Refining a nanobody against a DUF1048 protein

A tryptophan, the only one at the binding site, sat in a helix of the target, a DUF1048 domain-containing protein from Lactobacillaceae. The rest of the site mixed nonpolar side chains with lysines and other polar residues. The binder was a 125-residue nanobody. All structures and binding effects described here came from calculation rather than experiment.

Target sequence: MTDIKNSIHNMLADKKRYKQFLKDTQALPVPYAETVNALTKYIWNFAGSGAAMEVLEEVLHIFQESSVENVSVRQIVGEDPVEFAENIMAQYPEQLWLIKYRNRLRQKVAEAEKL

Starting nanobody, numbered sequentially rather than by an antibody scheme: QVQLVESGGGVVQPGRSLRLSCAASGSTSSINAMGWYRQAPGKQRELVASISRVGGPTNYADSVKGRFTISRDNSKNTMYLQMNSLKPEDTAVYYCYAFRMDPGDDGPGELYDYWGQGTQVTVSS

Co-folded model of the target and the binder:
């Protein structure tokens, strides 16, 4: 009953998640924190009404684990940090307007083909 | 910068209705979500209802479910709270609230909270 209904997102949950995300990012060693900040700004351009917190949390967890294991920023993101970011974003179509509109375009053209 | 201005409060009898409005101005496209809080004398401010910027899920406190409806008119940058079947327990100052999560320009991101001045709702016979 109440457990099933808790799947609905609310504004306080996103705010709390973002506050924690910011705190945890600032706790990273500087090169990692600055990289996460840059990725956050990039990803923000693709978020719909929210902050795409699932995407941002995935990025943070990757950097947290990698910093502990002494994996360098270059090893994490590879040659193209844009490709790194977009590979993660592709896993979260419900959170990103770009993926949503790509799917909408596919759907509308398929519908038009039947007219 | 975001400014929030409430209106629609007043004194009504139990069982009656009121509609609160919150007009938002300034950089409103950056707001992530809006909502209503209320604070009765001697009590902590509590969330009543919330709505996302682009018509996402709405949320209600258990005490108001089925009686209150939050809605939004994007063409007017205005949020509404329709309050039906009002009870004396609903007496409080009602605050319009919004927040913005910002990724930052040259550094870490930030959170911004915006509050209206509040509007009094009094439900009494």

In the starting model, the binder's CDR3 loop made most of the contacts. Its Met101 and Pro103 lay against that tryptophan, target Trp44, while its Tyr97, Phe99, Leu111 and Asp113 gathered around target Lys15. Each replacement was made in the working design, the best one up to that point, and judged against it.

The L111A replacement in CDR3 came out behind in the prediction. Leucine had rested against target Lys15, Tyr18 and Lys19, and with alanine the complex could not be placed reliably. Lysine has a hydrocarbon stem beneath its charged tip, so these three residues offered a partly nonpolar surface, which a single methyl group was probably too small to cover.

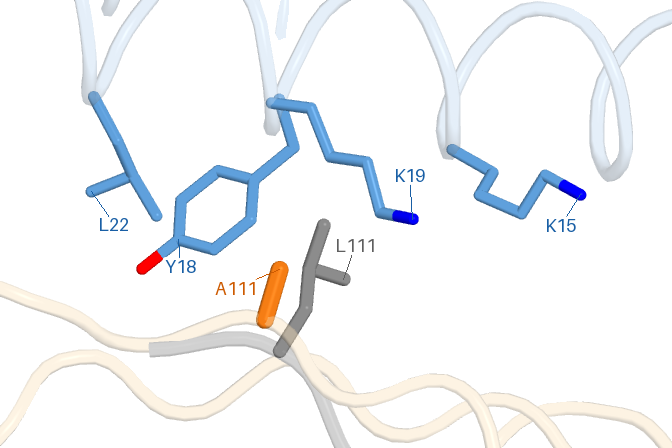
L111A beside target Lys15, Tyr18 and Lys19, with the old side chain gray, the new one orange and target residues blue. Throughout, dashed lines are the polar contacts of just the one model drawn; only those that persist from model to model count as bonds in the text.

Y97R, also in CDR3, was computed to be strongly unfavorable. The tyrosine had packed against target Met11 and hydrogen-bonded to Lys15, whereas the arginine design had no dependable binding arrangement. Losing the ring and bringing a positive charge near the lysine may both have contributed.

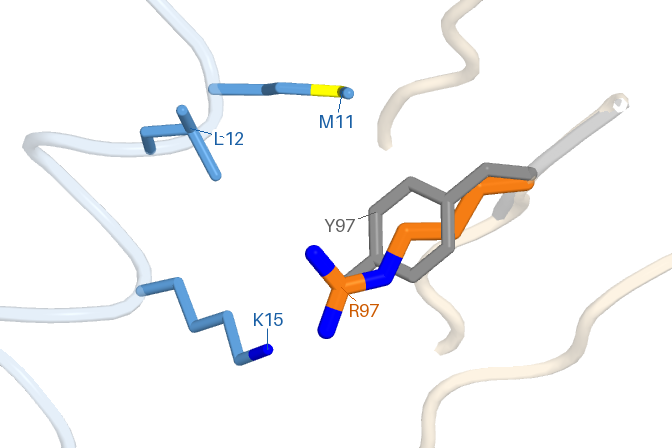
Y97R laid onto the earlier pose, near target Met11, Leu12 and Lys15.

With P108F in CDR3, the design was superior by the score and became the working design. Proline had only grazed target Gln26 and Asn37, but phenylalanine packed against both, and against Thr25 and Ala33. The broad ring appeared to fill an underused surface. The backbones of binder Pro103 and Gly107 also gained hydrogen bonds to target Lys41 and Asn37, respectively, and binder Ser50 shifted from target Met11 to Leu12.

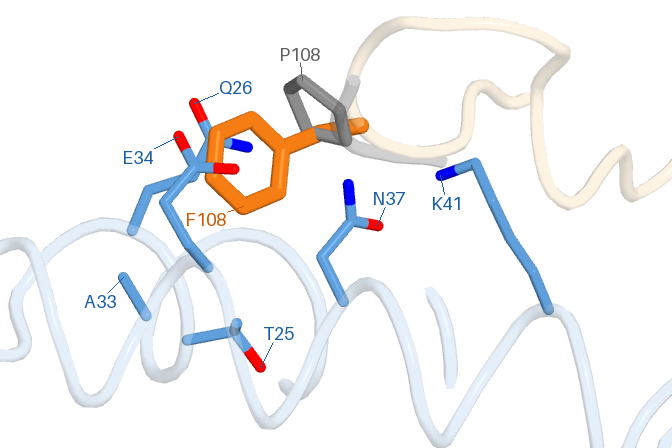
P108F among target Thr25, Gln26, Ala33 and Asn37.

The L111Q design fell far behind in the prediction. Leucine's contacts with target Lys15, Tyr18 and Lys19 gave way to an uncertain pose. Glutamine is similar in bulk but ends in a polar amide, which suggested that the position needed nonpolar character as well as volume.

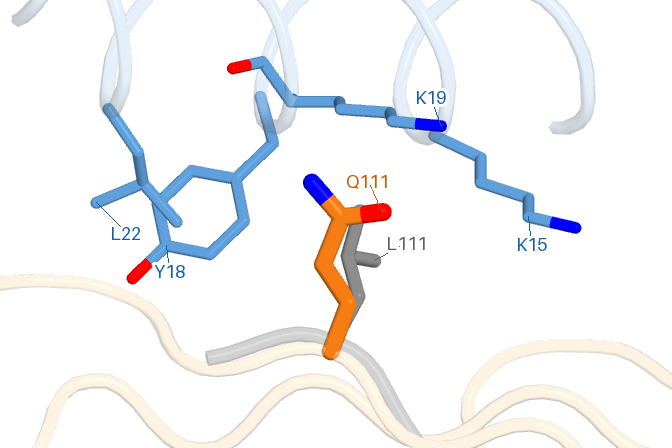
L111Q superimposed on the earlier pose, beside target Lys15, Tyr18 and Lys19.

G107Y in CDR3 was expected to hurt binding. The backbone hydrogen bonds to target Asn37 and Lys41 survived, and the ring added no packing, so the contacts did not explain the decline. Glycine may have allowed a loop shape that tyrosine adopted less easily.

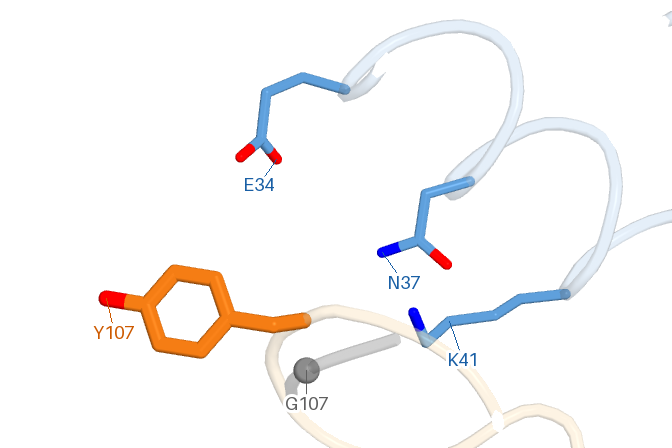
G107Y near target Glu34, Asn37 and Lys41.

Another CDR3 replacement, G104Y, was far inferior by the score. The glycine had only brushed target Lys41, yet with tyrosine no reliable pose emerged. Lying next to binder Pro103 and its contact with target Trp44, this position may have needed glycine's small size or backbone freedom.

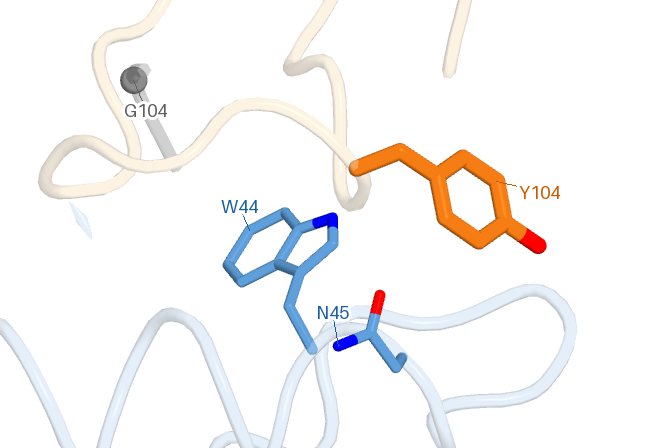
G104Y laid onto the earlier pose, near target Trp44 and Asn45.

T58R in CDR2 left the prediction essentially unchanged and was not kept. Neither threonine nor arginine held a lasting contact with the target, so the added length and charge apparently found no partner. Binder Leu111 lost its packing on target Lys19 without an evident penalty.

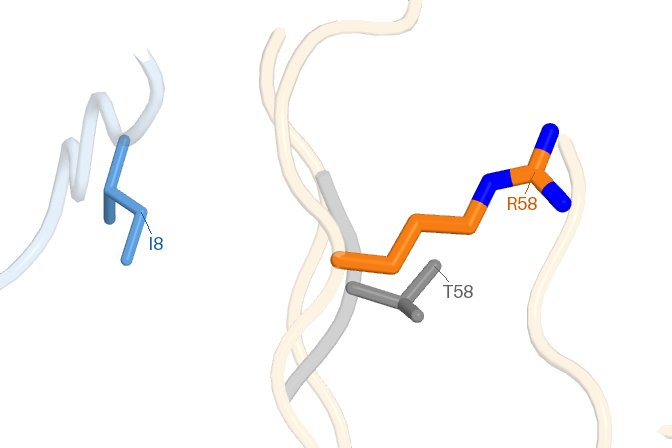
T58R with target Ile8.

The calculation made M101D in CDR3 strongly unfavorable. Methionine had reached across target Asp14, Tyr18, Trp44 and Ala51, and the aspartate design could not be positioned with confidence. A flexible, nonpolar chain suits aromatic neighbors. A short carboxylate would cover less of them, be costly to remove from water, and risk repulsion from Asp14.

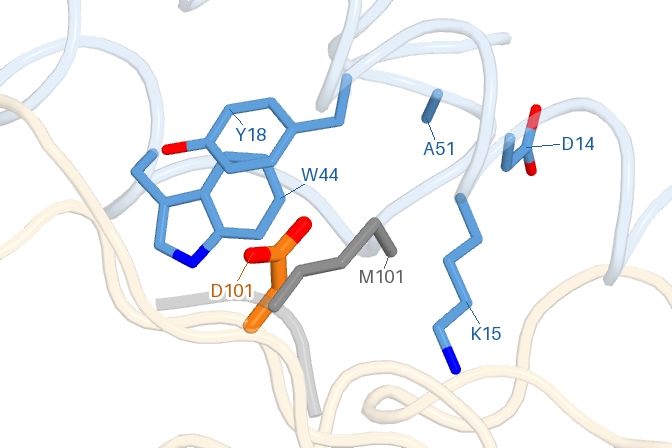
M101D among target Asp14, Tyr18, Trp44 and Ala51.

L111V came out ahead in the prediction and joined Phe108 in the working design. Valine kept leucine's packing against target Lys15, Tyr18 and Lys19, although binder Ser50 lost touch with target Leu12 and binder Met101 with target Ala51. The contacts alone did not account for the gain. Taken with alanine and glutamine, the result suggested that a compact, branched hydrocarbon fitted best.

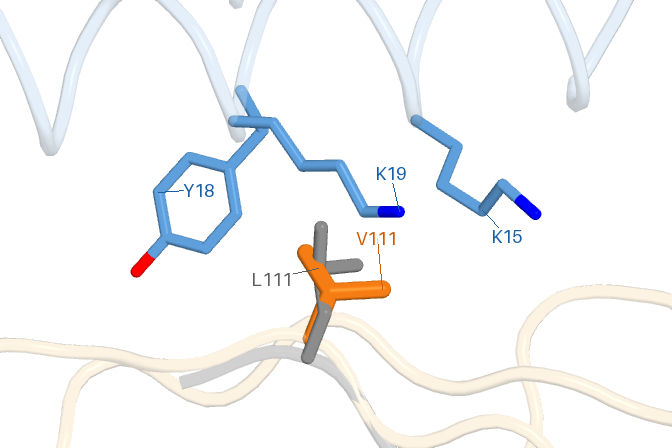
L111V against target Lys15, Tyr18 and Lys19.

In CDR2, S52P was expected to help and was carried forward as well. Serine had made no persistent contact, while proline lightly touched target Met11, and the framework's Leu47 picked up packing on target Leu12. With so little direct contact, the benefit may have come from proline restricting the backbone and steadying the loop.

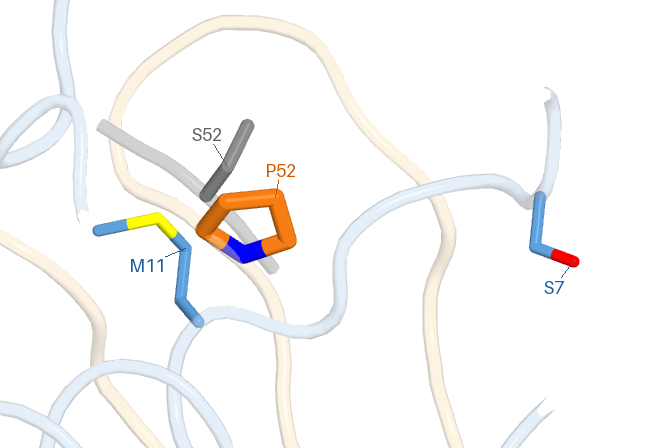
S52P near target Ser7 and Met11.

The F108I design was inferior by the score. Of phenylalanine's partners, target Thr25, Gln26, Ala33 and Asn37, isoleucine retained only Gln26. The backbone hydrogen bond to target Lys41 passed from binder Pro103 to Asp105, and binder Gly107 lost its bond to target Asn37. Nonpolar character alone seemed insufficient here, since neither isoleucine nor proline matched the ring's reach.

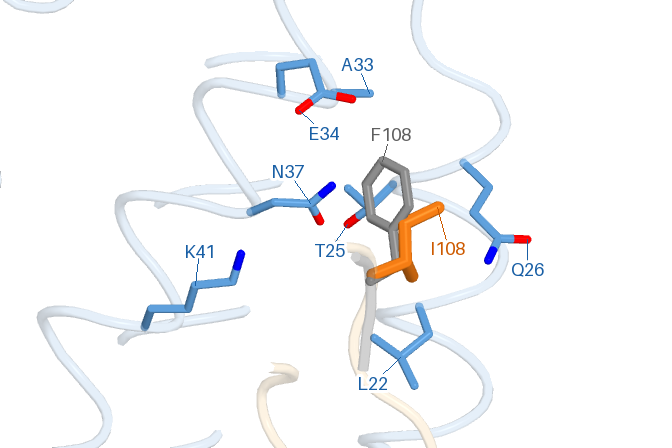
F108I with target Thr25, Gln26, Ala33 and Asn37.

D105T in CDR3 was computed to be roughly neutral, and the aspartate stayed. It had formed a salt bridge with target Lys41 in the starting model, but in the working design it only skimmed that residue, as did threonine. Its charge therefore seemed to contribute little by this stage.

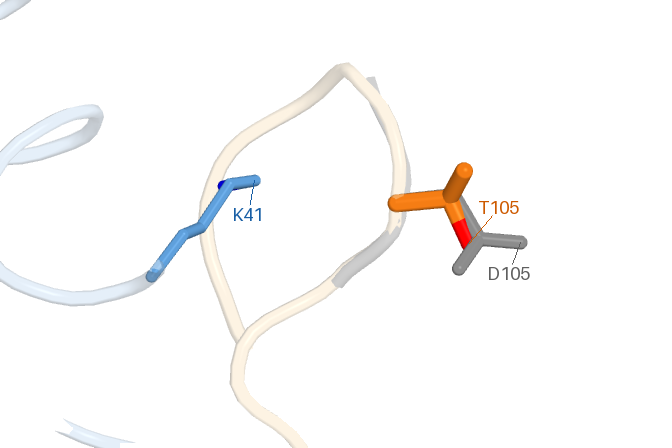
D105T beside target Lys41.

P52R finished behind the working design in the prediction. Proline's light touch on target Met11 became equally faint contacts with Asn10 and Asp14, with no salt bridge. Binder Ser50 gained packing on Met11, but binder Asn32 lost it, and binder Phe99 parted from target Leu12. Like serine, arginine lacked proline's backbone constraint, which may have mattered more than a nearby opposite charge.

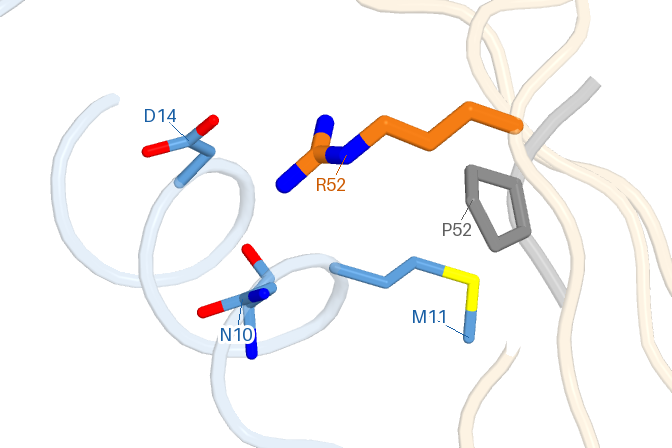
P52R near target Asn10, Met11 and Asp14.

G109M in CDR3 was expected to hurt considerably. Glycine had made only glancing contact with target Tyr18, Leu22 and Asn37, and methionine left the pose unresolved. Those faint contacts may have marked a close approach with no room for a long side chain.

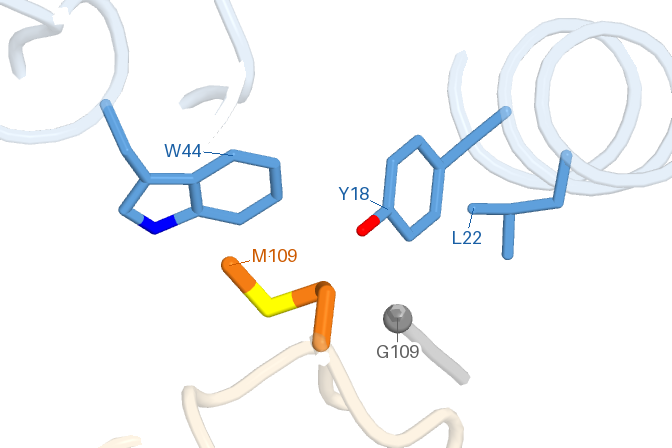
G109M overlaid on the earlier pose, near target Tyr18, Leu22 and Trp44.

At the same position, G109R was far inferior by the score. Again no trustworthy pose replaced the one in which glycine lay near target Tyr18, Leu22 and Asn37. A similar result with a nonpolar and a charged side chain pointed to crowding or lost backbone flexibility more than to charge.

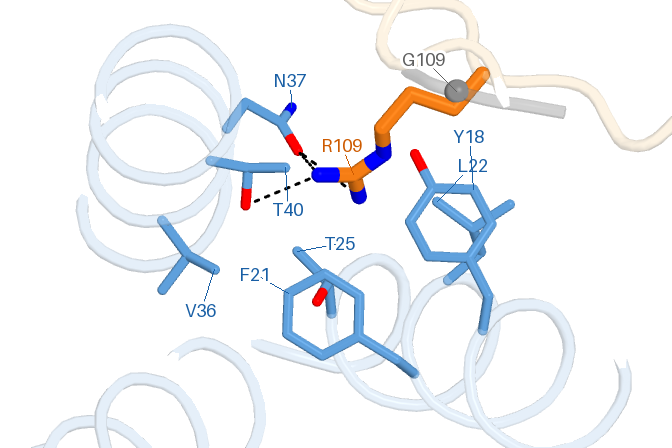
G109R among target Tyr18, Phe21, Leu22 and Asn37.

The F99W replacement in CDR3 was computed to be unfavorable. Phenylalanine had packed against target Met11, Leu12 and Lys15. Tryptophan kept Lys15 but traded the two nonpolar partners for Asp14, and binder Asn32 also lost Met11. The larger ring system probably could not settle into the same space.

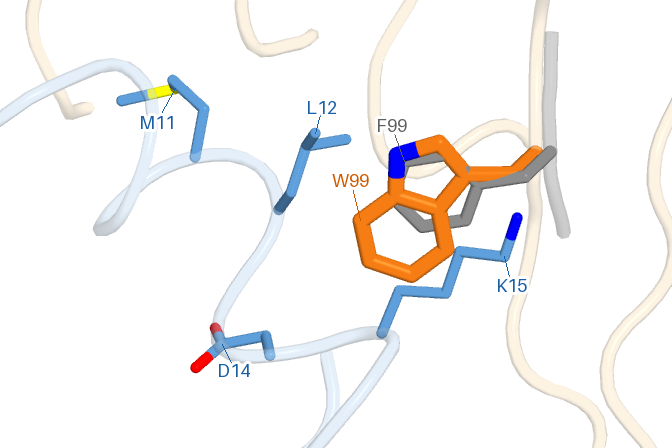
F99W beside target Met11, Leu12, Asp14 and Lys15.

F99M came out behind in the prediction. Methionine held target Met11 and Lys15 but missed Leu12. Binder Asn32 lost its packing on Met11 and its hydrogen bond to the backbone of target Ser49, and binder Val54 also separated from Ser49. Together with the tryptophan result, this suggested that phenylalanine's particular size and shape helped seat the neighboring loops.

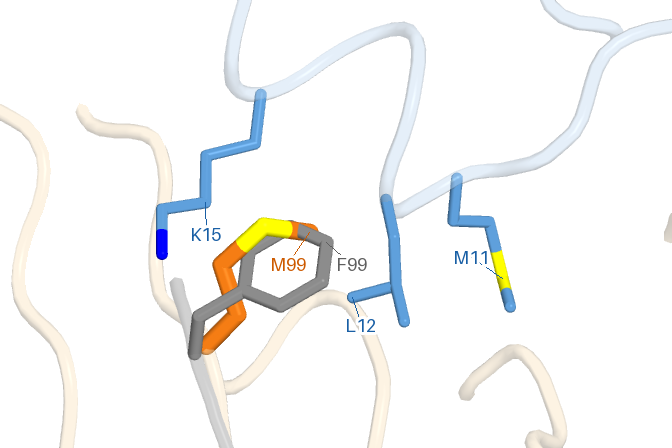
F99M beside target Met11, Leu12 and Lys15.

The best design overall combined S52P, P108F and L111V. It came out far ahead of the starting nanobody in the prediction, although its modelled interface carried only moderate confidence.

Final nanobody: QVQLVESGGGVVQPGRSLRLSCAASGSTSSINAMGWYRQAPGKQRELVASIPRVGGPTNYADSVKGRFTISRDNSKNTMYLQMNSLKPEDTAVYYCYAFRMDPGDDGFGEVYDYWGQGTQVTVSS

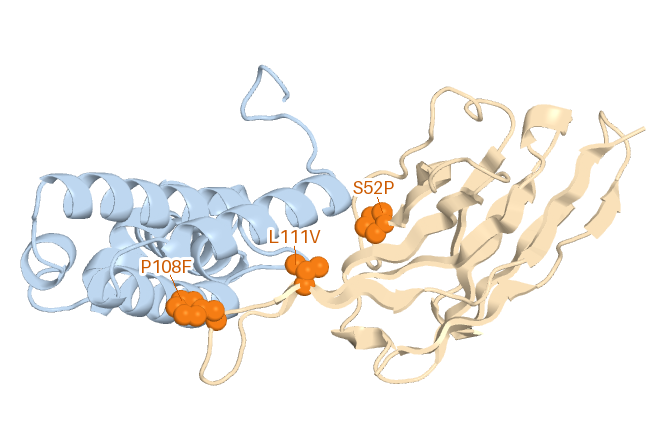
The final complex, with the target pale blue, the binder pale orange and the side chains that differ from the start as orange spheres.

For this target, the predictions favored well-fitted nonpolar side chains along CDR3. They preferred phenylalanine at binder position 99 against target Met11, Leu12 and Lys15, and methionine at 101 against target Asp14, Tyr18 and Trp44. A second phenylalanine at 108 spanned target Thr25, Gln26, Ala33 and Asn37, and a compact valine at 111 covered target Lys15, Tyr18 and Lys19. In CDR2, proline was the preferred residue at 52.

Polar contacts completed the modelled interface. Target Lys15 formed a hydrogen bond with binder Tyr97 and a salt bridge with binder Asp113, while the CDR3 backbone bonded to target Tyr18, Asn37 and Lys41. The predictions argued against bulky substitutes for binder glycines 104, 107 and 109, against arginine at 52 or 97 and aspartate at 101, and against a tiny or polar residue at 111. They also disfavored tryptophan or methionine at 99 and isoleucine at 108. Binder positions 58 and 105 each tolerated the one replacement tried, but offered no computed gain.